# Designing a nanobody against an Acinetobacter NlpE C-terminal OB domain-containing protein

The site on this Acinetobacter protein mixes aliphatic and amide side chains on its strands with loops rich in charged and small polar residues. The chemical problem for a nanobody is to cover the nonpolar surface while compensating the polar groups that it strips of water.

Target sequence: MMDTPDTANALDWVGTYQGVLPCHDCSGIDTELELTLDHHFVLKQKILGKSNNNYVNEVKGSFQFLNGSDQMIQLDSSGDSRIYYIGAQFIEMRGDKGQVLDQPESNFKLTKSLE

Starting nanobody: QVQLVESGGGLVQAGDSLRLSCAASGRTESTYSMAWFRQAPGKEREFVAAIQLYSGSTYYADSVRGRFTISKDNAKNTVNLRMNSLKSEDTAIYYCAAPFIAFSEGVPSREAIVYWGQGTQVTVSS

Backbone model:
């Protein structure tokens, strides 16, 4: 049975995404974003490379697909209303109009991990 | 890199109003919220107000609620703090701040702040 686009898209995006996002005065923000089928998220963030800094933050909430898109999601206020683009095996943090944020490459992508 | 520059500080009398502005420049790609902190002499920086830049949701410390208003000016790419009914205890250096990590309950931890401005002095005389 061939999956419909909606069903295939749901199965493709469910999972955990990991990456290190840019940080001006640290080595990076180790970021893990989990998306679940019921449209909830868990976002974990760890500041890397600051002396004596082990700050770890976890927030949970829901997300919604933005109008007219099956590849753009927005977290609720628990996630600062952050917008992500869902690609093949990655997601990418975006600006408030869905615009690409990266400077010369890729710093805002989180790669899907674990089956 | 993000540069945050505050302006609008000065010497005013108790009861006066004052408007601070924070201009953000450089790489702002991870800045989803902005906050104001202040530091009185001999004390640690304390939270004043925060705004989630895309939702517009605002949060205030109890000591300033009802007197201070944080807002975003998209045309100028600034975040403003309007301070009404100023008191002598509002005397402090006011810092614009940008937390990188998300916060869910309105008051960002000082440890979550990645970018700080240089500060602007506000002095309220009696």
């Amino acid at each position: 049975m061939m999956d419909t686009p909606d069903t295939a898209n749901a199965l493709d995006w469910v999972g955990t995404y990991q990456g290190v996002l840019p940080c001006h005065d640290c080595s990076g923000i180790d970021t893990e974003l989990e998306l679940t089928l019921d449209h909830h998220f868990v976002l974990k963030q760890k500041i890397l490379g600051k002396s004596n800094n082990n700050y770890v933050n976890e927030v949970k909430g829901s997300f919604q697909f933005l109008n007219g898109s099956d590849q753009m999601i927005q977290l609720d206020s628990s996630g600062d209303s952050r917008i992500y683009y869902i690609g093949a095996q990655f997601i990418e943090m975006r600006g408030d109009k869905g615009q690409v944020l990266d400077q010369p490459e890729s710093n805002f992508k989180l790669t899907k991990s674990l089956e | 890199q993000v540069q945050l520059v505050e302006s609008g500080g000065g010497l005013v009398q108790a009861g006066d109003s004052l408007r601070l502005s924070c201009a953000a420049s450089g790489r702002t790609e991870s800045t989803y919220s902005m906050a104001w902190f202040r530091q009185a002499p001999g004390k640690e920086r304390e939270f004043v107000a925060a705004i989630q830049l895309y939702s517009g949701s605002t949060y205030y410390a109890d000591s300033v609620r009802g007197r201070f208003t944080i807002s975003k000016d998209n045309a100028k790419n600034t975040v403003n703090l309007r301070m009404n009914s100023l008191k002598s205890e509002d005397t402090a250096i006011y810092y614009c701040a940008a937390p990188f990590i998300a916060f869910s309950e309105g008051v960002p931890s000082r440890e979550a702040i990645v970018y700080w401005g240089q500060g602007t002095q506000v002095t309220v005389s009696s």

Nothing here is measured: all structures and outcomes are computed predictions. Numbering is sequential along each chain and follows no antibody scheme. Each design is made from, and compared with, the best so far, called the parent.

## A102R and S104G

The predicted outcome of A102R with S104G is a loss of binding. These CDR3 substitutions add a long cationic side chain and a more flexible backbone. Neither the starting nanobody nor the variant docks convincingly, so contacts cannot explain the loss. The start remains the parent.

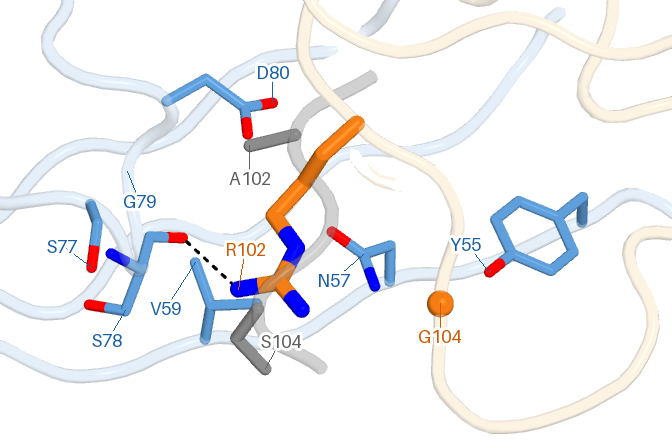
A102R and S104G near target Asn57, Val59 and Asp80, with old side chains gray, new ones orange and target residues blue. In every panel, a dashed line is a polar contact in that particular model; only those that persist from model to model count as bonds in the text.

## Y32F and Q52K

Modelled binding strength for the Y32F/Q52K variant seems higher than for the parent, and a defined pose emerges. In CDR1, Phe32 lies against target Asp80, Arg82 and Met93. In CDR2, Lys52 forms a salt bridge with target Asp80 and a hydrogen bond to the backbone of target Ser77.

The new charge plausibly anchors this target loop, while a ring without a hydroxyl may be easier to bury. Their contributions cannot be separated, and both carry forward.

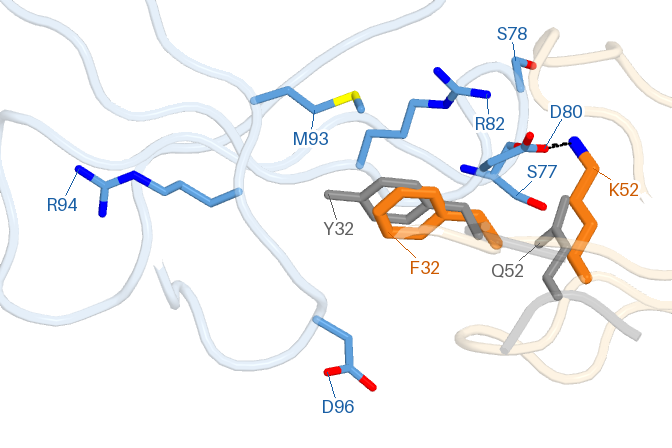
Y32F and Q52K with target Ser77, Asp80, Arg82 and Met93.

## E29F and F100D

In silico, E29F with F100D should lower affinity sharply. In the parent, CDR1 Glu29 rests on target Leu101, while CDR3 Phe100 contacts target Ile29 and hydrogen-bonds through its backbone to target Arg82. The variant has no reliable placement. Either exchange between an acid and an aromatic could be responsible, and the pair is dropped.

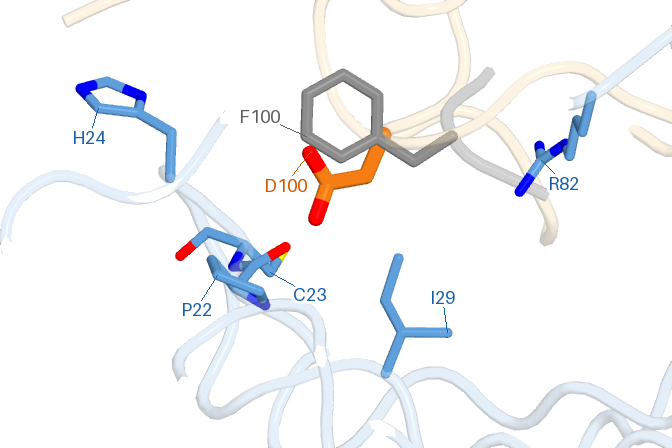
F100D near target His24, Ile29 and Arg82, with the variant laid onto the parent's pose.

## F32Y, Y54W and F103Y

For the F32Y/Y54W/F103Y variant, predicted affinity falls steeply. The parent's Phe32 sits against target Asp80, Arg82 and Met93, its CDR2 Tyr54 meets target Gln74, Ser81 and Asp96, and its CDR3 Phe103 only grazes the surface. With all three side chains enlarged, docking becomes uncertain, perhaps through crowding or burial of a hydroxyl. The parent stays.

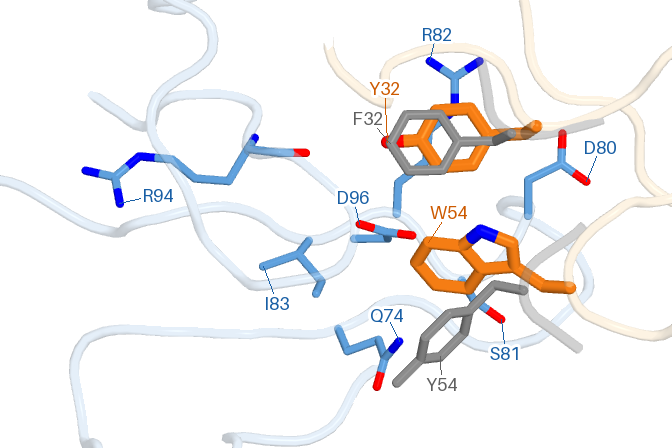
F32Y and Y54W with target Gln74, Ser81, Arg82 and Asp96.

## S109P and V114S

Provided S109P and V114S are present, the binder's hold is expected to tighten. In CDR3, Pro109 keeps serine's contact with target Tyr55. Binder Val114 lies against target Cys23, whereas Ser114 sits loosely by target His24, Asp25 and Lys50.

Elsewhere, binder Glu29 gains a backbone-to-backbone hydrogen bond with target Asp96 and binder Ser55 bonds to target Ser77, although binder Glu111 and Ala112 leave target Tyr55. Proline may stiffen the loop, and serine may better suit its polar neighbours. Both are kept.

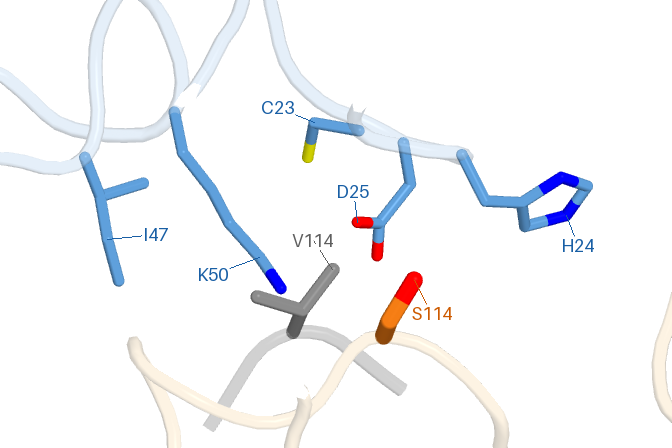
V114S with target Cys23, His24, Asp25 and Lys50.

## S30W and I101S

Binding is computed for S30W with I101S, which hurts it badly. The parent's CDR1 Ser30 touches target Leu101, and its CDR3 Ile101 nestles among target Ile29, Gln45, Ile47, Tyr55 and Asn57. The variant finds no dependable pose. Serine probably covers that largely nonpolar patch poorly, though the bulky tryptophan could also interfere. Neither is kept.

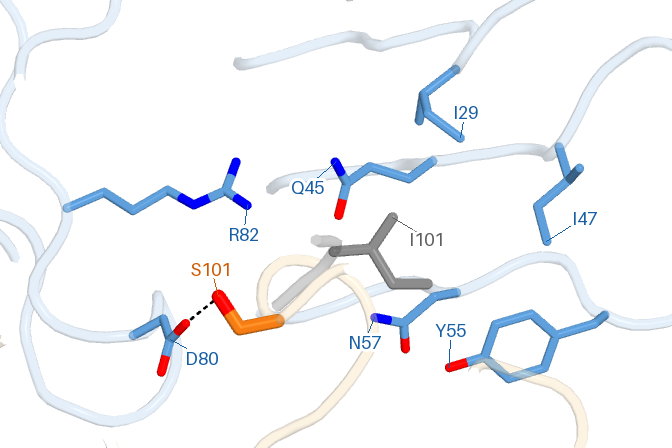
I101S with target Ile29, Gln45, Ile47 and Tyr55.

## F32K and F103V

The modelled outcome of F32K with F103V is weaker binding. Binder Phe32 spans target Asp80, Ser81, Arg82 and Asp96; lysine gives up the Ser81 contact but forms a salt bridge with Asp96. Binder Phe103 rests on target Asn57, which valine scarcely reaches.

Backbone hydrogen bonds from binder Glu29 to target Asp96 and from binder Ala102 to target Asn57 also disappear. The new charge pair apparently does not repay these losses, and the parent stands.

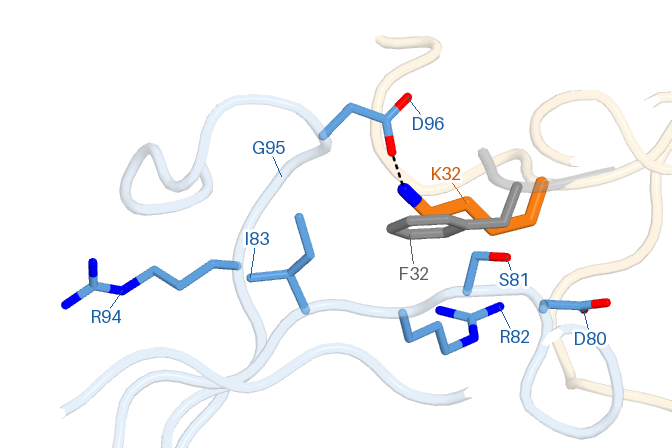
F32K with target Asp80, Arg82 and Asp96.

## A102Y and I113E

Predicted binding strength for the A102Y/I113E variant seems far lower than for the parent. Binder Ala102 fits against target Gly79, Asp80 and Arg82, with its backbone bonded to target Gln45 and Asn57. Further along CDR3, the Ile113 backbone bonds to target Lys50.

The variant cannot be placed with confidence and is discarded. Tyrosine may be too large for alanine's niche, but an effect of the glutamate cannot be excluded.

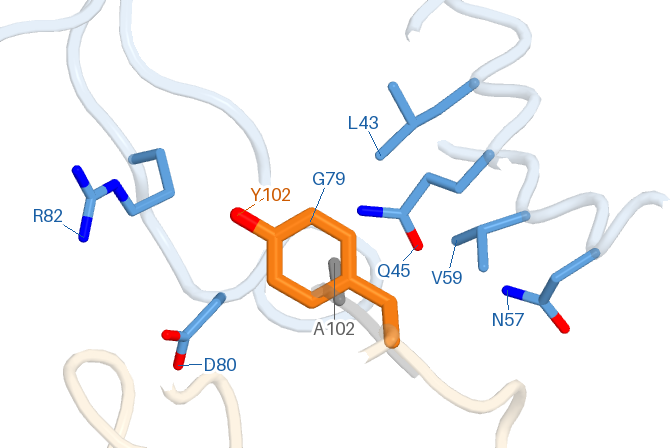
A102Y with target Gln45, Asn57, Gly79 and Arg82.

## S55N, A102N and Y115R

In silico, S55N, A102N and Y115R together should lower affinity greatly. They alter the binder's Ser55, which bonds to target Ser77, its closely fitted Ala102, and its CDR3 Tyr115, which leans on target His24. No clear pose survives, and the parent is retained. Every larger residue tried at binder position 102 accompanies a loss, suggesting limited room, although none is tested alone.

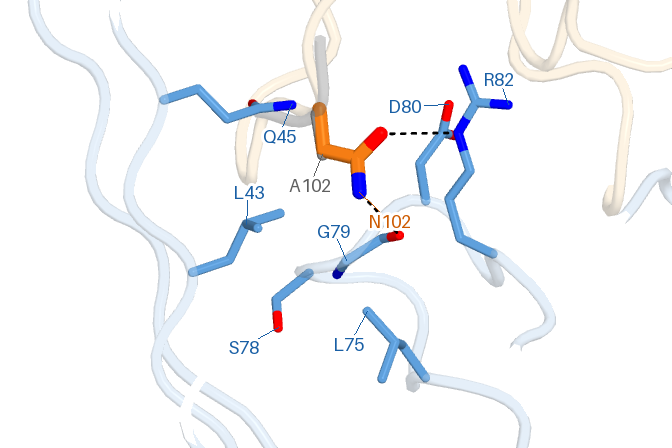
A102N with target Leu43, Gln45, Gly79 and Arg82.

## S30G and F103Y

For the S30G/F103Y variant, computed affinity falls. Binder position 30 largely withdraws from target Leu101, and position 103 from target Asn57. Binder Glu29 and Lys52 also lose their hydrogen bonds to the backbones of target Asp96 and Ser77, respectively. Glycine may loosen CDR1, and the added hydroxyl finds no evident partner. Both are set aside.

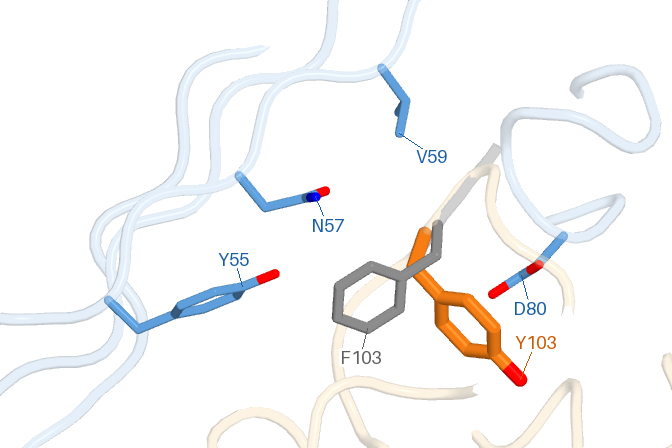
F103Y with target Tyr55, Asn57, Val59 and Asp80.

## R110K

With R110K present, the binder's grip is predicted to hold steady. Arginine and lysine at this CDR3 position both merely brush target Lys50. A swap that preserves charge at the margin of the interface presumably changes little, and the parent keeps Arg110.

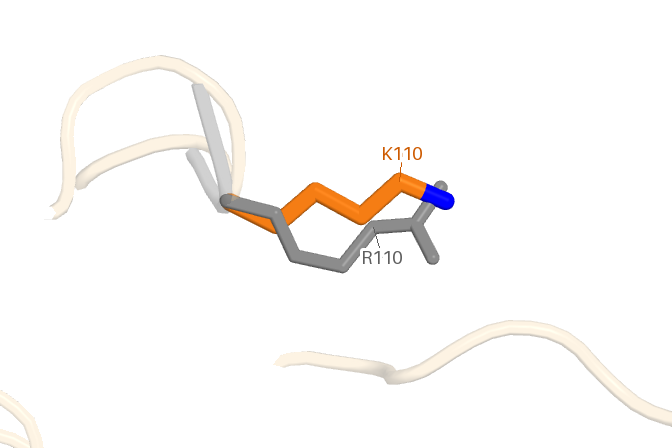
R110K, with no target residue close enough to be drawn.

## Y54R and S57K

Binding is modelled for Y54R with S57K, which neither helps nor hurts. Binder Arg54 keeps tyrosine's contact with target Ser81 and trades target Gln74 for a hydrogen bond to the target Asp96 backbone. CDR2 position 57 stays barely within reach of target Ser77, which loses its bond to binder Ser55. Gains and losses may cancel, and the parent is unchanged.

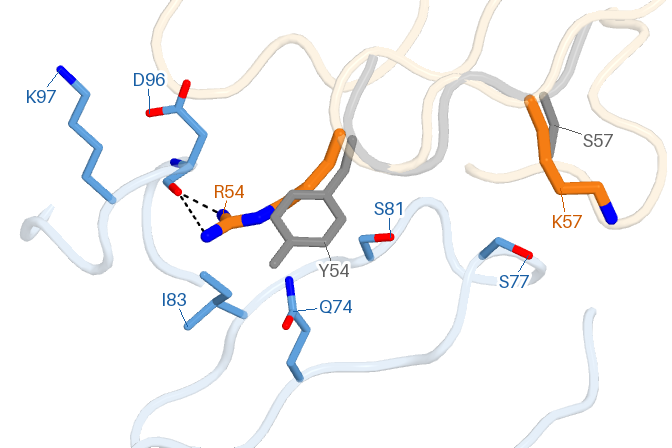
Y54R and S57K with target Gln74, Ser77, Ser81 and Asp96.

## F100D

The predicted outcome of F100D alone is a gain in binding. Binder Phe100 lies over target Cys23, Cys26 and Ile29. Aspartate exchanges that packing for a hydrogen bond to the backbone of target His24, while its own backbone stays bonded to target Arg82. Binder Ala112 also regains target Tyr55.

The polar contact seems to outweigh any repulsion from nearby target Asp25, and Asp100 is carried forward. The earlier loss with E29F/F100D may therefore reflect E29F or the different parent.

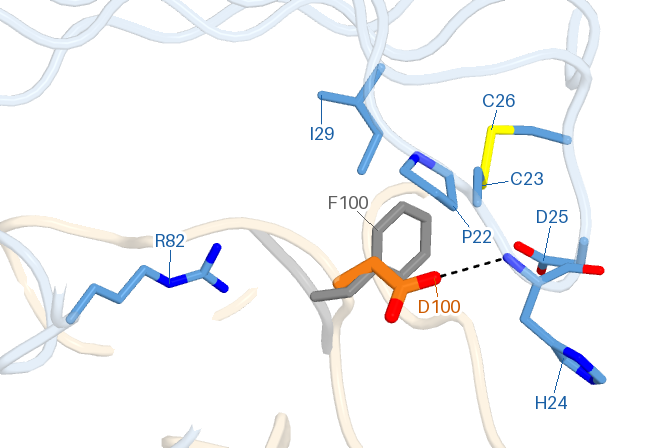
F100D with target Cys23, His24, Asp25 and Arg82.

## E29F and I101V

Computed binding strength for the E29F/I101V variant seems lower than for the parent. Binder Glu29 contacts target Gly95, Gln99 and Leu101 and pairs backbones with target Asp96; phenylalanine retains only the Leu101 contact. Binder Val101 still meets target Ile29, Gln45 and Ile47, but loses isoleucine's contact with target Tyr55 and its backbone bond to target Arg82.

Both designs containing E29F fare worse, casting suspicion on it without isolating it. The pair is dropped.

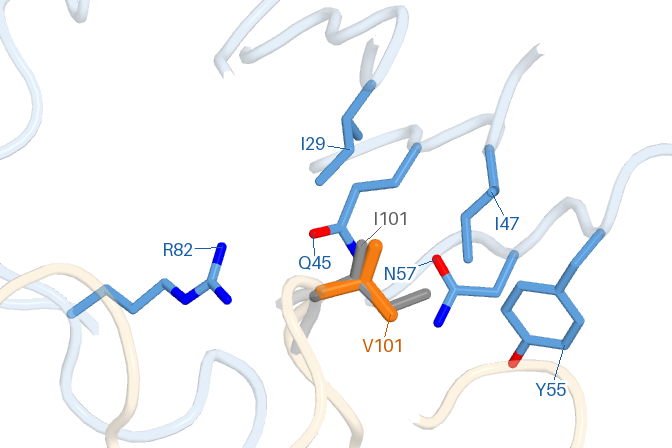
I101V with target Ile29, Gln45, Ile47 and Tyr55.

## R27F and Y115F

In silico, R27F with Y115F should lower affinity. In CDR1, Arg27 hydrogen-bonds to the backbone of target Leu101, whereas Phe27 makes no lasting contact. Binder position 115 stays against target His24 without its hydroxyl. Bonds from binder Ser55 to target Ser77 and from binder Ala102 to target Asn57 also vanish, so the cost may be spread across the interface. The parent stays.

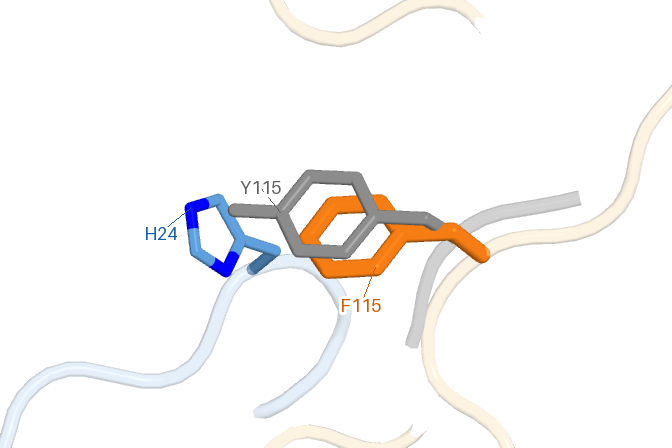
Y115F beside target His24.

## S114R and Y115L

For the S114R/Y115L variant, predicted affinity stays level. Binder Arg114 replaces serine's hydrogen bond to target Asp25 with packing against target Asp25 and Ile47, and leucine takes over tyrosine's contact with target His24. Binder Asp100 gains a further bond to that histidine, while binder Gln1, Arg27 and Glu29 lose hydrogen bonds. The exchange looks even and is not adopted.

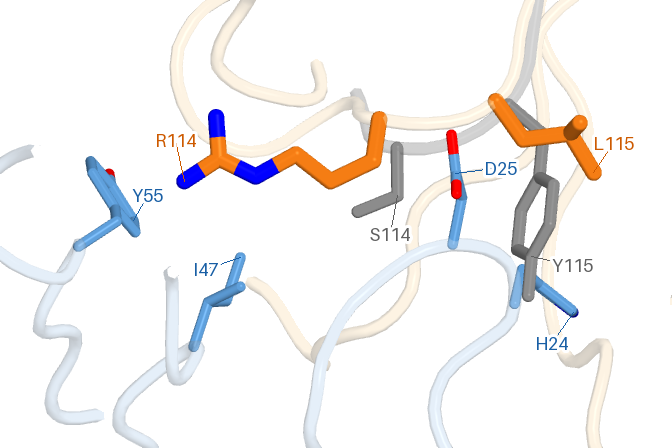
S114R and Y115L near target His24, Asp25 and Ile47, with the old binder laid onto the new pose.

## S33A, I101V and F103L

Provided S33A, I101V and F103L are present, the modelled hold on the target tightens. CDR1 position 33 only skims target Asp80, before and after. Binder Val101 here preserves isoleucine's contacts, including target Tyr55 and the backbone bond to target Arg82. Binder Leu103 gives up phenylalanine's contact with target Tyr55 and bonds through its backbone to target Asp80.

Smaller side chains may let the loops settle, but that same bond also appears in weaker designs, so the contacts do not fully explain the gain. All three substitutions are kept.

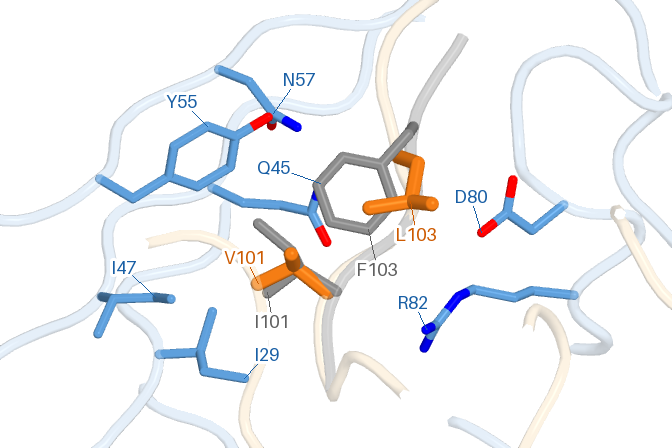
I101V and F103L with target Ile29, Ile47, Tyr55 and Asp80.

## V101I

Binding is computed for the reversion V101I, which makes no real difference. Either side chain covers target Ile29, Gln45, Ile47 and Tyr55, with the backbone bonded to target Arg82. The patch seems to accept both, which points to S33A, F103L or their combination as the source of the preceding gain. The parent keeps Val101.

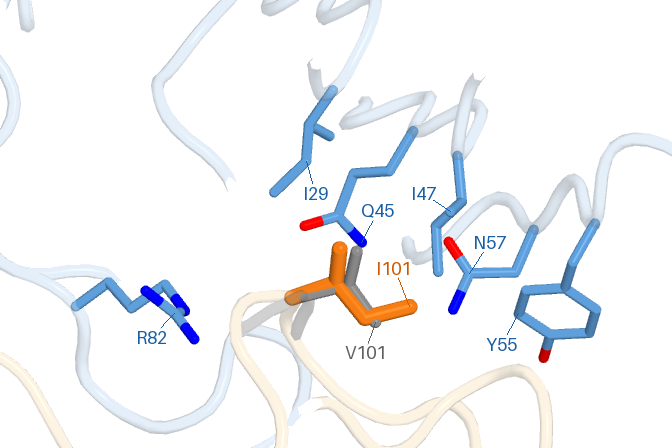
V101I with target Ile29, Gln45, Ile47 and Tyr55.

## What the target wants from a binder

The best design carries Y32F, S33A, Q52K, F100D, I101V, F103L, S109P and V114S. It is predicted to bind far better than the start, with a confidently modelled interface.

Final sequence: QVQLVESGGGLVQAGDSLRLSCAASGRTESTFAMAWFRQAPGKEREFVAAIKLYSGSTYYADSVRGRFTISKDNAKNTVNLRMNSLKSEDTAIYYCAAPDVALSEGVPPREAISYWGQGTQVTVSS

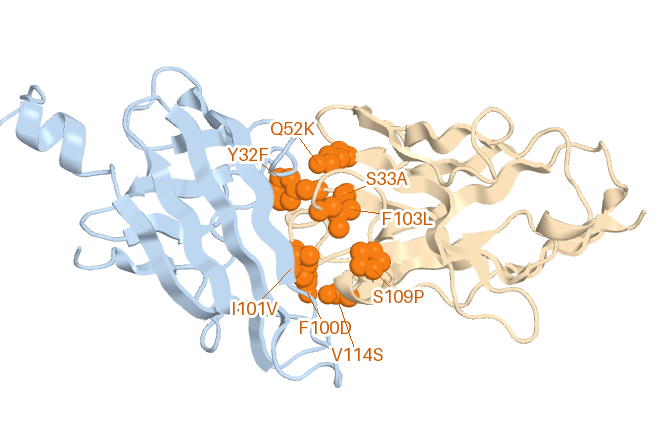
The whole final complex, with the target pale blue, the binder pale orange and side chains that differ from the start as orange spheres.

The predictions favor a compact stretch of CDR3 at the heart of the interface. Binder Asp100 bonds to the target His24 backbone, valine or isoleucine at 101 covers target Ile29 and Ile47, and Ala102 fits against target Gly79, followed by leucine at 103. The backbone of this stretch bonds to target Gln45, Asn57, Asp80 and Arg82.

Around it, they favor binder Phe32 against target Arg82, Lys52 paired with target Asp80, Ser55 bonded to target Ser77, and Glu29 pairing backbones with target Asp96. Later in CDR3, Pro109 rests on target Tyr55 and Ser114 bonds to target Asp25. Binder positions 54, 57, 110, 114 and 115 tolerate some variation.

The predictions disfavor larger side chains at binder position 102, serine at 101, phenylalanine at 27 or 29, tryptophan or glycine at 30, tyrosine or lysine at 32, and tyrosine or valine at 103. Each of these cautions is inferred from designs with more than one substitution.